# Mutations in a nanobody designed against a bacterial MoaD/ThiS family protein

Target, a bacterial MoaD/ThiS family protein or one domain of it: MNKLQVLGRAGHTELVWEREKVEEEDPETLEVIAEAERIVNEAFARGQAVFRLDDPDGTAERIHEFDATAPLTVVVPRIAGG

Starting nanobody (VHH): QVQLQESGGGLVQAGGSLRLSCAKSGRTDSIKTTGWFRQAPGKEREFVAAISRGGLATNYADSVKGRFTILRDKGMNTAYLQMNSLEPEDTAVYYCAATTRFLSSEEEYDFWGQGTQVTVSS

Folding the sequences together gives this model.
Amino acid sequence: MNKLQVLGRAGHTELVWEREKVEEEDPETLEVIAEAERIVNEAFARGQAVFRLDDPDGTAERIHEFDATAPLTVVVPRIAGG
Amino acid sequence: QVQLQESGGGLVQAGGSLRLSCAKSGRTDSIKTTGWFRQAPGKEREFVAAISRGGLATNYADSVKGRFTILRDKGMNTAYLQMNSLEPEDTAVYYCAATTRFLSSEEEYDFWGQGTQVTVSS
């Protein structure tokens, strides 16, 4: 299972997908991945930090491009005043 | 044409729980997102939660995160809003809404229900 979490003061968004469904070209799965890529690219354009975790307890790695194969991608809010 | 019917509203004490239901009927195959909004007296209508048709994407307003859960029933055109740890500030008319757009928190949903009253007493 692959997941994007977008954290924010105004809301919380979660998108999930499965590698097997990507290989099957499931229409909703492809739509979810396209939305995840759009969100992450928008976050980069806004200067938000985006992280990859290979497992829930692992070290977060800051990334600069979307990777649909990452187990967990987290978009964090910008710090006010920065 | 899509019709939405809410149910499950009522009076509940603070700390209590309610589950709202939204039954969708009509030409529902183009609907990509079902959402819940609410409007308290004297306030603008605000987004509460949304879920994609397949359940793969969800969005919650920060004010309800961790207390409310949006759900869908597989094989049926019904969405639910499970509301836990209710507070008097949750008192509002709750509206089900549906759209052909993917996962939107904006109030520009295409189809709207009539609303169901939720009242949380202290």
């Amino acid at each position: 299972m692959n997941k994007l979490q977008v954290l924010g003061r105004a809301g919380h968004t979660e998108l999930v997908w499965e590698r097997e469904k990507v290989e099957e070209e499931d229409p909703e799965t492809l739509e979810v991945i396209a939305e995840a890529e759009r969100i992450v690219n928008e976050a980069f354009a806004r200067g938000q930090a985006v992280f990859r975790l290979d497992d829930p307890d692992g070290t977060a790695e800051r990334i600069h491009e979307f990777d649909a194969t990452a187990p967990l991608t987290v978009v964090v809010p910008r710090i006010a005043g920065g | 044409q899509v019709q939405l019917q809410e149910s499950g509203g009522g009076l509940v004490q603070a700390g209590g729980s309610l589950r709202l239901s939204c039954a969708k009927s009509g030409r529902t195959d183009s609907i990509k997102t079902t959402g819940w909004f609410r409007q308290a007296p004297g306030k603008e209508r605000e987004f509460v939660a949304a879920i994609s048709r397949g359940g793969l994407a969800t969005n919650y307003a920060d004010s309800v995160k961790g207390r409310f859960t949006i759900l869908r029933d597989k094989g049926m055109n019904t969405a639910y809003l499970q509301m836990n740890s209710l507070e008097p500030e949750d008192t509002a008319v709750y509206y089900c809404a549906a759209t052909t757009r993917f996962l939107s928190s904006e109030e520009e949903y295409d189809f709207w229900g009539q609303g169901t009253q939720v009242t949380v007493s202290s």

The site on the target combines a strand running from H12 to V16 with a helical surface bearing E28, T29, E31, V32, E35 and I39. Loop residues, including R9 and D26, border it. Numbering is sequential along each chain and follows no antibody scheme. All structures and binding effects here come from model predictions, and experiments might show something different.

In the starting design, the nanobody's CDR2 and adjoining framework lie along the target strand, with backbone hydrogen bonds pairing L56 with target V16, T58 with target E14, and Y60 with target H12. On the helical side, nanobody S52 and G54 hydrogen-bond to target E28, and K32 of CDR1 forms a salt bridge with target E31. F102 of CDR3 rests against target E31, V32 and E35.

Every mutation is in the nanobody, and each trial is built on and compared with the running best, initially the starting design.

## Trial 1: K32L, T58I and N59H

Combining K32L in CDR1 with T58I and N59H in CDR2 is predicted to weaken binding. Beforehand, K32 pairs with target E31, the T58 backbone bonds to target E14, and N59 hydrogen-bonds to target T13. The variant cannot be placed reliably on the target, so its contacts are unknown. Leucine cannot form the salt bridge, which may contribute, but the three effects cannot be separated. The starting design remains the running best.

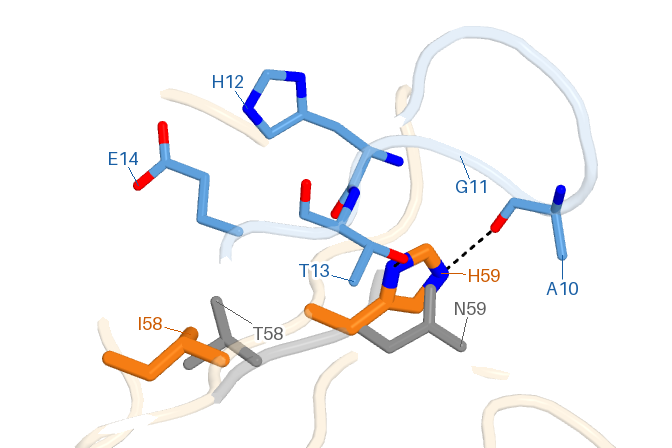
N59H and T58I near target A10, G11, H12, T13 and E14, with old side chains in gray, new ones in orange and target residues in blue. In every panel, a dashed line is a polar contact in that particular model; the text counts only contacts that most of the models share.

## Trial 2: A57S

A57S, in CDR2, is predicted to weaken binding greatly. The alanine methyl group lies against target L15, and with serine the model finds no dependable binding arrangement. Serine adds only a hydroxyl, but a leucine side chain offers it no hydrogen-bond partner. A plausible inference is that this spot suits a small nonpolar group. Alanine is retained.

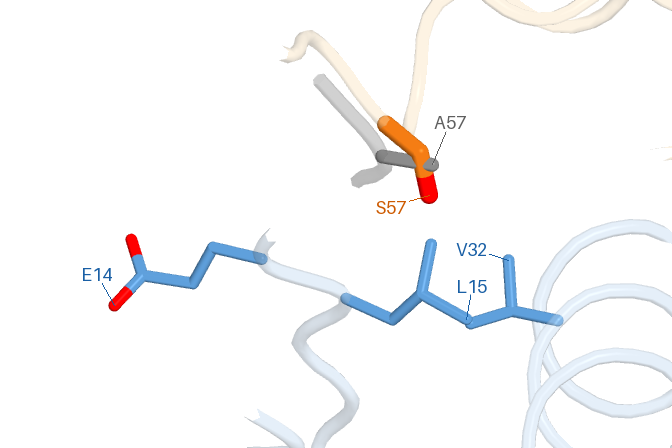
A57S shown with target E14, L15 and V32.

## Trial 3: R53N, G55F and L56F

A large weakening of binding is predicted for R53N, G55F and L56F together. Within CDR2, R53 and G55 only graze target E28, whereas L56 nestles against target V16, E28 and V32. The variant's position on the target is uncertain. Adjacent phenyl rings may crowd the loop, and replacing glycine restricts the backbone, but no single cause is established. None of the three is kept.

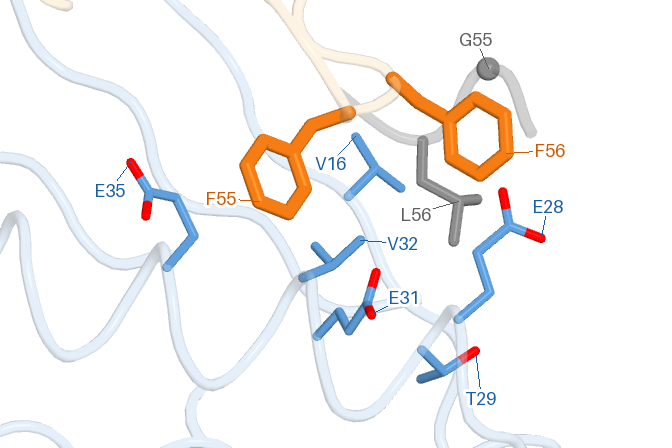
L56F and G55F beside target V16, E28, T29, E31, V32 and E35.

## Trial 4: T58N, N59I and L103Y

With T58N and N59I in CDR2 and L103Y in CDR3, binding is predicted to weaken sharply. The original T58 and N59 bond to target E14 and T13, and L103 brushes target T13 and L15. No reliable complex emerges for the variant. Asparagine generally favors strands less than threonine does, isoleucine has no side-chain hydrogen bonds to offer, and tyrosine needs more room than leucine. Any of these could matter, and the set is discarded.

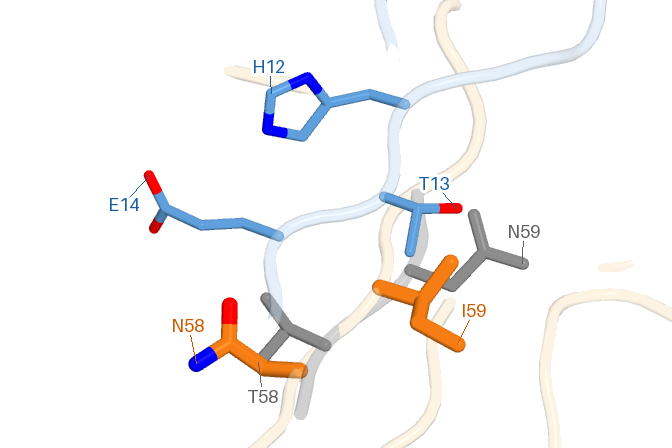
N59I and T58N alongside target H12, T13 and E14.

## Trial 5: N59R

The CDR2 mutation N59R is predicted to strengthen binding. Asparagine hydrogen-bonds to target T13, while arginine makes only glancing contact with target H12 and T13, so the direct contacts do not explain the gain. One possibility is that a long, positively charged side chain complements the acidic residues of the site. N59R is carried forward into the new running best.

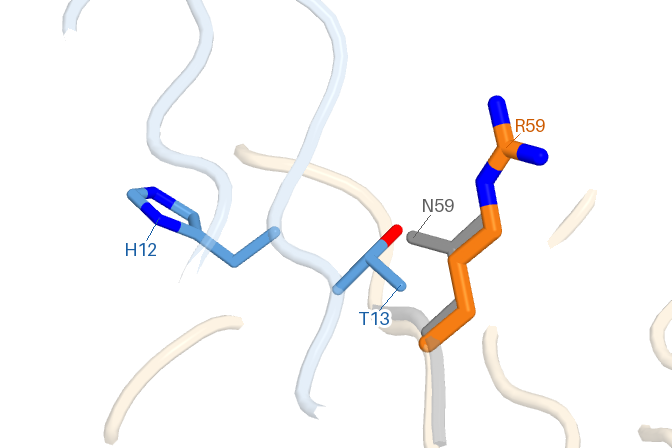
N59R next to target H12 and T13.

## Trial 6: T58Y

T58Y is predicted to weaken binding substantially. Tyrosine preserves this CDR2 position's backbone pairing with target E14, and it adds a further hydrogen bond and close packing with the same residue. The contacts therefore give no reason for the loss. The compact, β-branched threonine may support the local strand geometry better, and it stays in place.

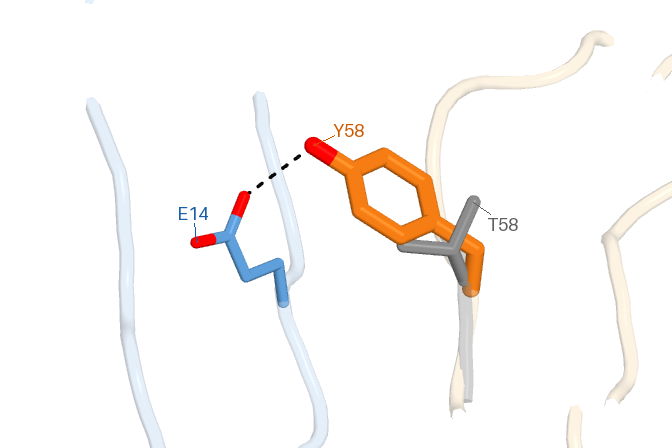
T58Y shown with target E14.

## Trial 7: L56Y

Changing CDR2 with L56Y is predicted to weaken binding. In the running best, L56 pairs with the backbone of target V16, hydrogen-bonds through its own backbone to target E28, and fits against target E28, T29 and V32. Tyrosine keeps the pairing and lies against V16 and E28, but loses the bond to E28 and the contacts with T29 and V32. A flat ring appears to fit the helical surface less well than a branched aliphatic group. Leucine is retained.

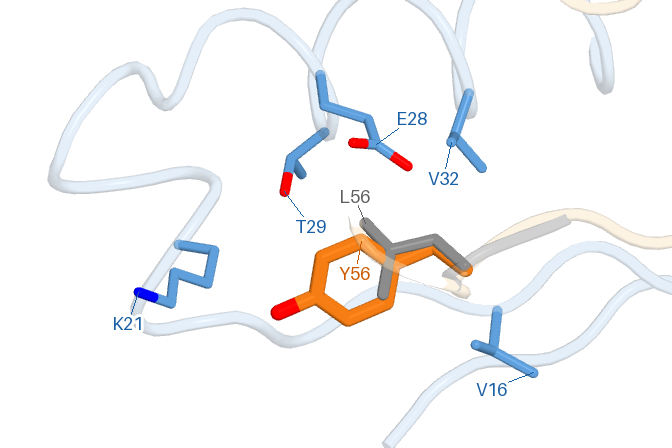
L56Y among target V16, K21, E28, T29 and V32.

## Trial 8: R59L

For R59L, in CDR2, the prediction is much weaker binding. Leucine sits against target T13, whereas arginine makes only light contact with target H12 and T13. Closer packing evidently does not make up for what is removed. Together with trial 5, this suggests that arginine's charge or reach matters more than nonpolar contact here. The running best keeps R59.

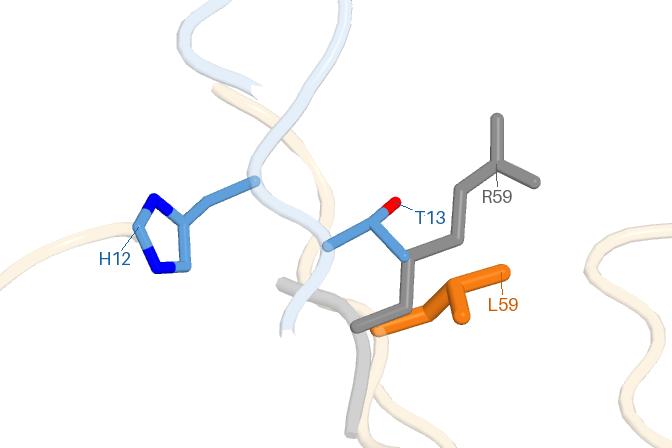
R59L next to target H12 and T13.

## Trial 9: S52Y, L56I and L103Q

S52Y and L56I in CDR2, joined by L103Q in CDR3, are predicted to weaken binding severely. S52 normally hydrogen-bonds to target E28, L56 bridges the target's strand and helix, and L103 lies at the fringe of target T13 and L15. The model cannot settle on a placement for the variant. Tyrosine would hold its hydroxyl much farther out than serine, and isoleucine branches closer to the backbone than leucine, but neither effect is isolated. All three mutations are dropped.

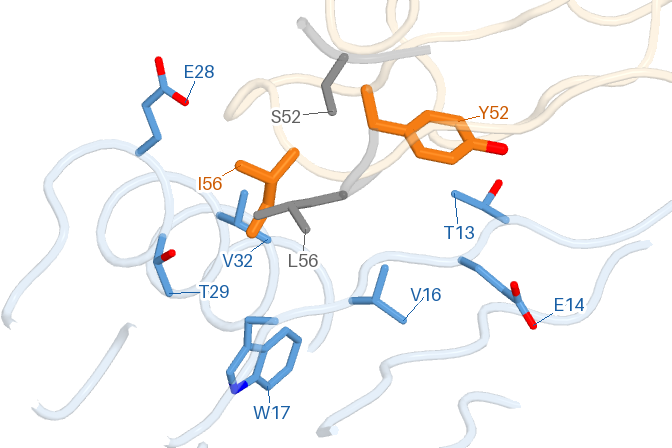
L56I and S52Y with target T13, E14, V16, W17, E28, T29 and V32.

## Trial 10: S52R, R53N and R59N

The CDR2 combination S52R, R53N and R59N is predicted to weaken binding considerably. It replaces the serine that bonds to target E28, along with arginines in slight contact with target E28 (R53) and target H12 and T13 (R59). No trustworthy complex is obtained. R59N undoes the gain of trial 5 and probably contributes, and arginine may be too large for position 52 despite the acidic neighbor. The running best is unchanged.

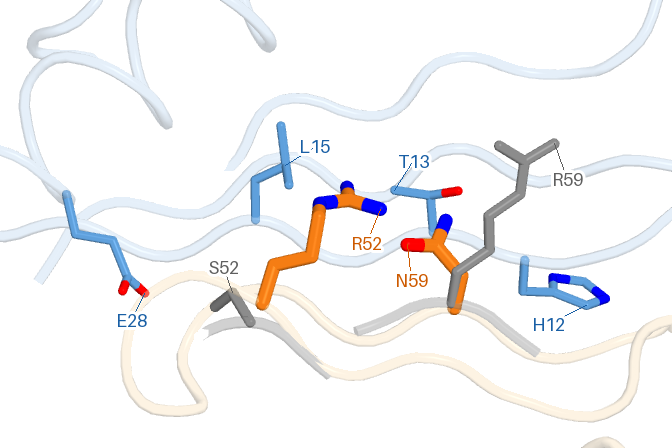
R59N and S52R near target H12, T13, L15 and E28, with the variant laid onto the earlier design's pose.

## Trial 11: G54K

G54K, also in CDR2, is predicted to strengthen binding. Glycine offers only a backbone hydrogen bond to target E28. Lysine keeps that bond, lies against E28 and forms a salt bridge with target D26, while the backbone of nanobody R53 gains its own hydrogen bond to E28. The benefit probably comes from reaching an additional acidic residue without disturbing the loop's existing hold. G54K joins N59R in the running best.

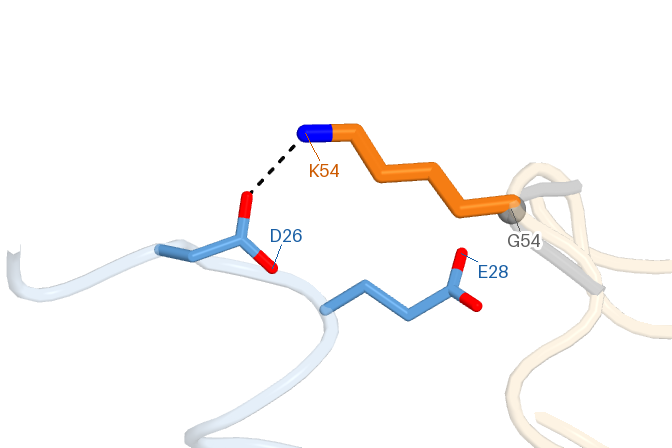
G54K beside target D26 and E28.

## Trial 12: K32G, A57L and R59N

Binding is predicted to weaken greatly when K32G in CDR1 accompanies A57L and R59N in CDR2. In the running best, K32 forms its salt bridge with target E31, and A57 lightly touches target E14, L15 and E28. R59 now lies against target T13 and hydrogen-bonds to it. The variant has no well-defined position on the target. It removes positive charges facing an acidic site and adds bulk at position 57, though the share of each is unknown. It is not carried forward.

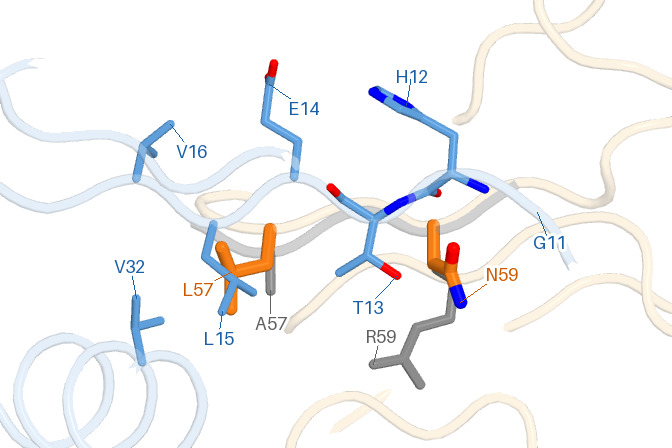
A57L and R59N near target G11 to V16 and V32, with the variant superimposed on the earlier design's pose.

## Trial 13: K32R, R53A and K54H

Together, K32R in CDR1 and R53A and K54H in CDR2 are predicted to weaken binding. Arginine at position 32 maintains the salt bridge with target E31, though with less packing. Histidine at position 54 touches target E28 and V32 but loses the salt bridge with target D26. The hydrogen bonds from nanobody positions 52 through 56 to E28 all disappear, and A53 has no lasting contact with the target.

Nanobody A57 and F102 gain contact with target L15, which apparently does not compensate. The loss of polar interactions is a likely explanation, although it cannot be assigned to one mutation. The running best stands.

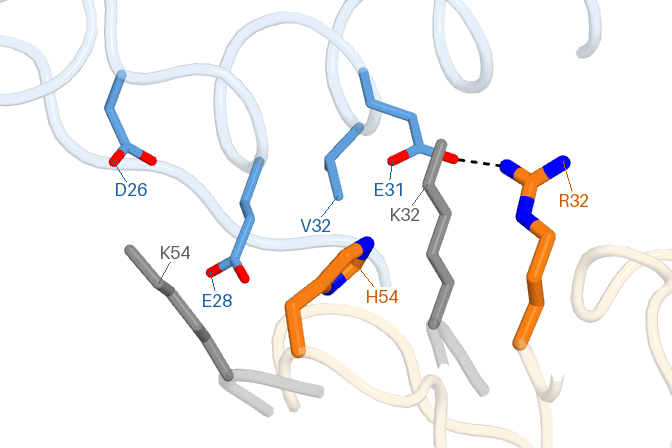
K54H and K32R with target D26, E28, E31 and V32.

## Trial 14: R101V, S104G and S105T

The CDR3 mutations R101V, S104G and S105T are jointly predicted to strengthen binding. None of these positions touches the target consistently, before or after. The new interaction is a hydrogen bond elsewhere, between framework residue D62 and target H12. The effect may be indirect, perhaps through the shape of the loop carrying F102, but the contacts do not establish a mechanism or single out a mutation. All three enter the running best.

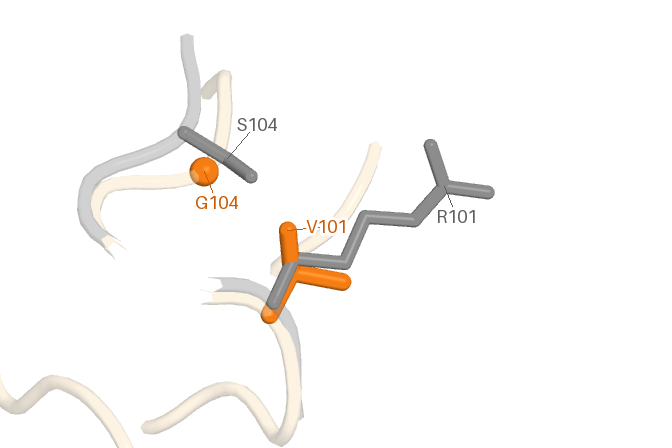
R101V and S104G, with no target residue close enough to be drawn.

## Trial 15: L56W

Weaker binding is predicted for L56W in CDR2. Tryptophan retains leucine's backbone bonds and side-chain contacts with target V16 and E28. It also reaches target K21, but gives up target T29 and V32. Tyrosine lost those same helix contacts in trial 7, supporting the inference that leucine's fit there matters more than added size. L56 is kept.

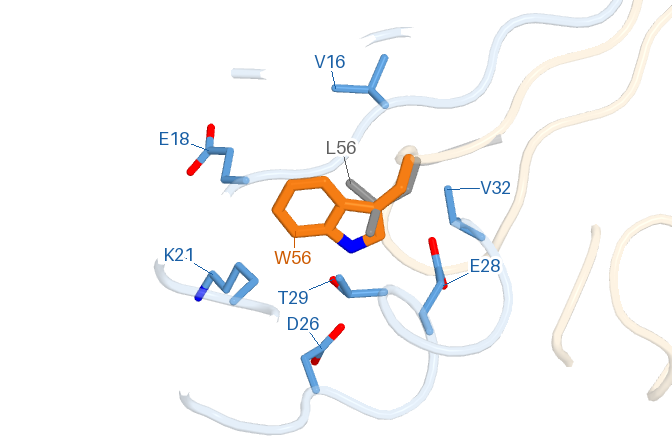
L56W among target V16, E18, K21, D26, E28, T29 and V32.

## Trial 16: F102Y

F102Y, in CDR3, is predicted to weaken binding sharply. Both rings lie against target E31, V32 and E35, but the interface changes elsewhere. The backbones of nanobody R53, G55 and L56 lose their hydrogen bonds to target E28, while A57 gains contact with target L15 and R59 with target T13. The added hydroxyl may be poorly accommodated near the helix, shifting the nanobody enough to loosen CDR2 around E28. Phenylalanine is retained.

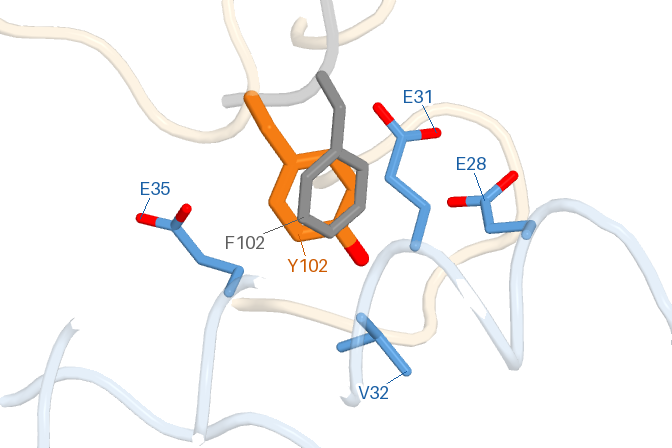
F102Y against target E28, E31, V32 and E35.

## The best design overall

The best design comes from trial 14 and carries G54K, N59R, R101V, S104G and S105T. It is predicted to bind far more strongly than the starting design, and its interface is modelled with confidence. In this complex, R59 both hydrogen-bonds to target T13 and forms a salt bridge with target E35, consistent with a role for its charge.

Final sequence: QVQLQESGGGLVQAGGSLRLSCAKSGRTDSIKTTGWFRQAPGKEREFVAAISRKGLATRYADSVKGRFTILRDKGMNTAYLQMNSLEPEDTAVYYCAATTVFLGTEEEYDFWGQGTQVTVSS

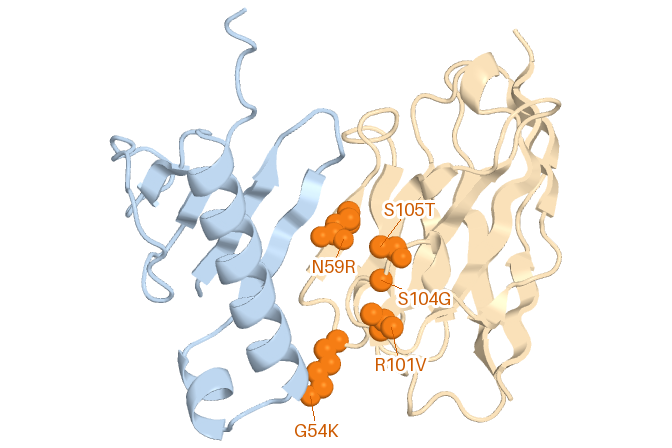
The whole final complex, with the target in pale blue, the nanobody in pale orange and side chains that differ from the start as orange spheres.

## What this target wants from a binder

The predictions favor a binder that pairs its backbone with the target strand, through positions 56, 58 and 60, and surrounds target E28 with hydrogen bonds from S52 and the backbone of positions 53 to 56. Framework residues D62 and K65 extend the interface around target H12.

They also favor long, positive side chains that reach the target's acidic residues: K54 for D26, R59 for E35 and K32 for E31. The first two are supported by single mutations, whereas K32 is changed only in combinations. Between these polar contacts, the preferred side chains are closely fitted: leucine at 56 against target T29 and V32, alanine at 57 near target L15, threonine at 58 and phenylalanine at 102 on the helix. CDR3 changes outside the contact surface can also improve predicted binding.

The predictions argue against tyrosine or tryptophan at 56, tyrosine at 58, leucine at 59, and even a single added hydroxyl at 57 or 102. Extra contacts alone are a poor guide, particularly when they come at the expense of the hydrogen bonds around target E28.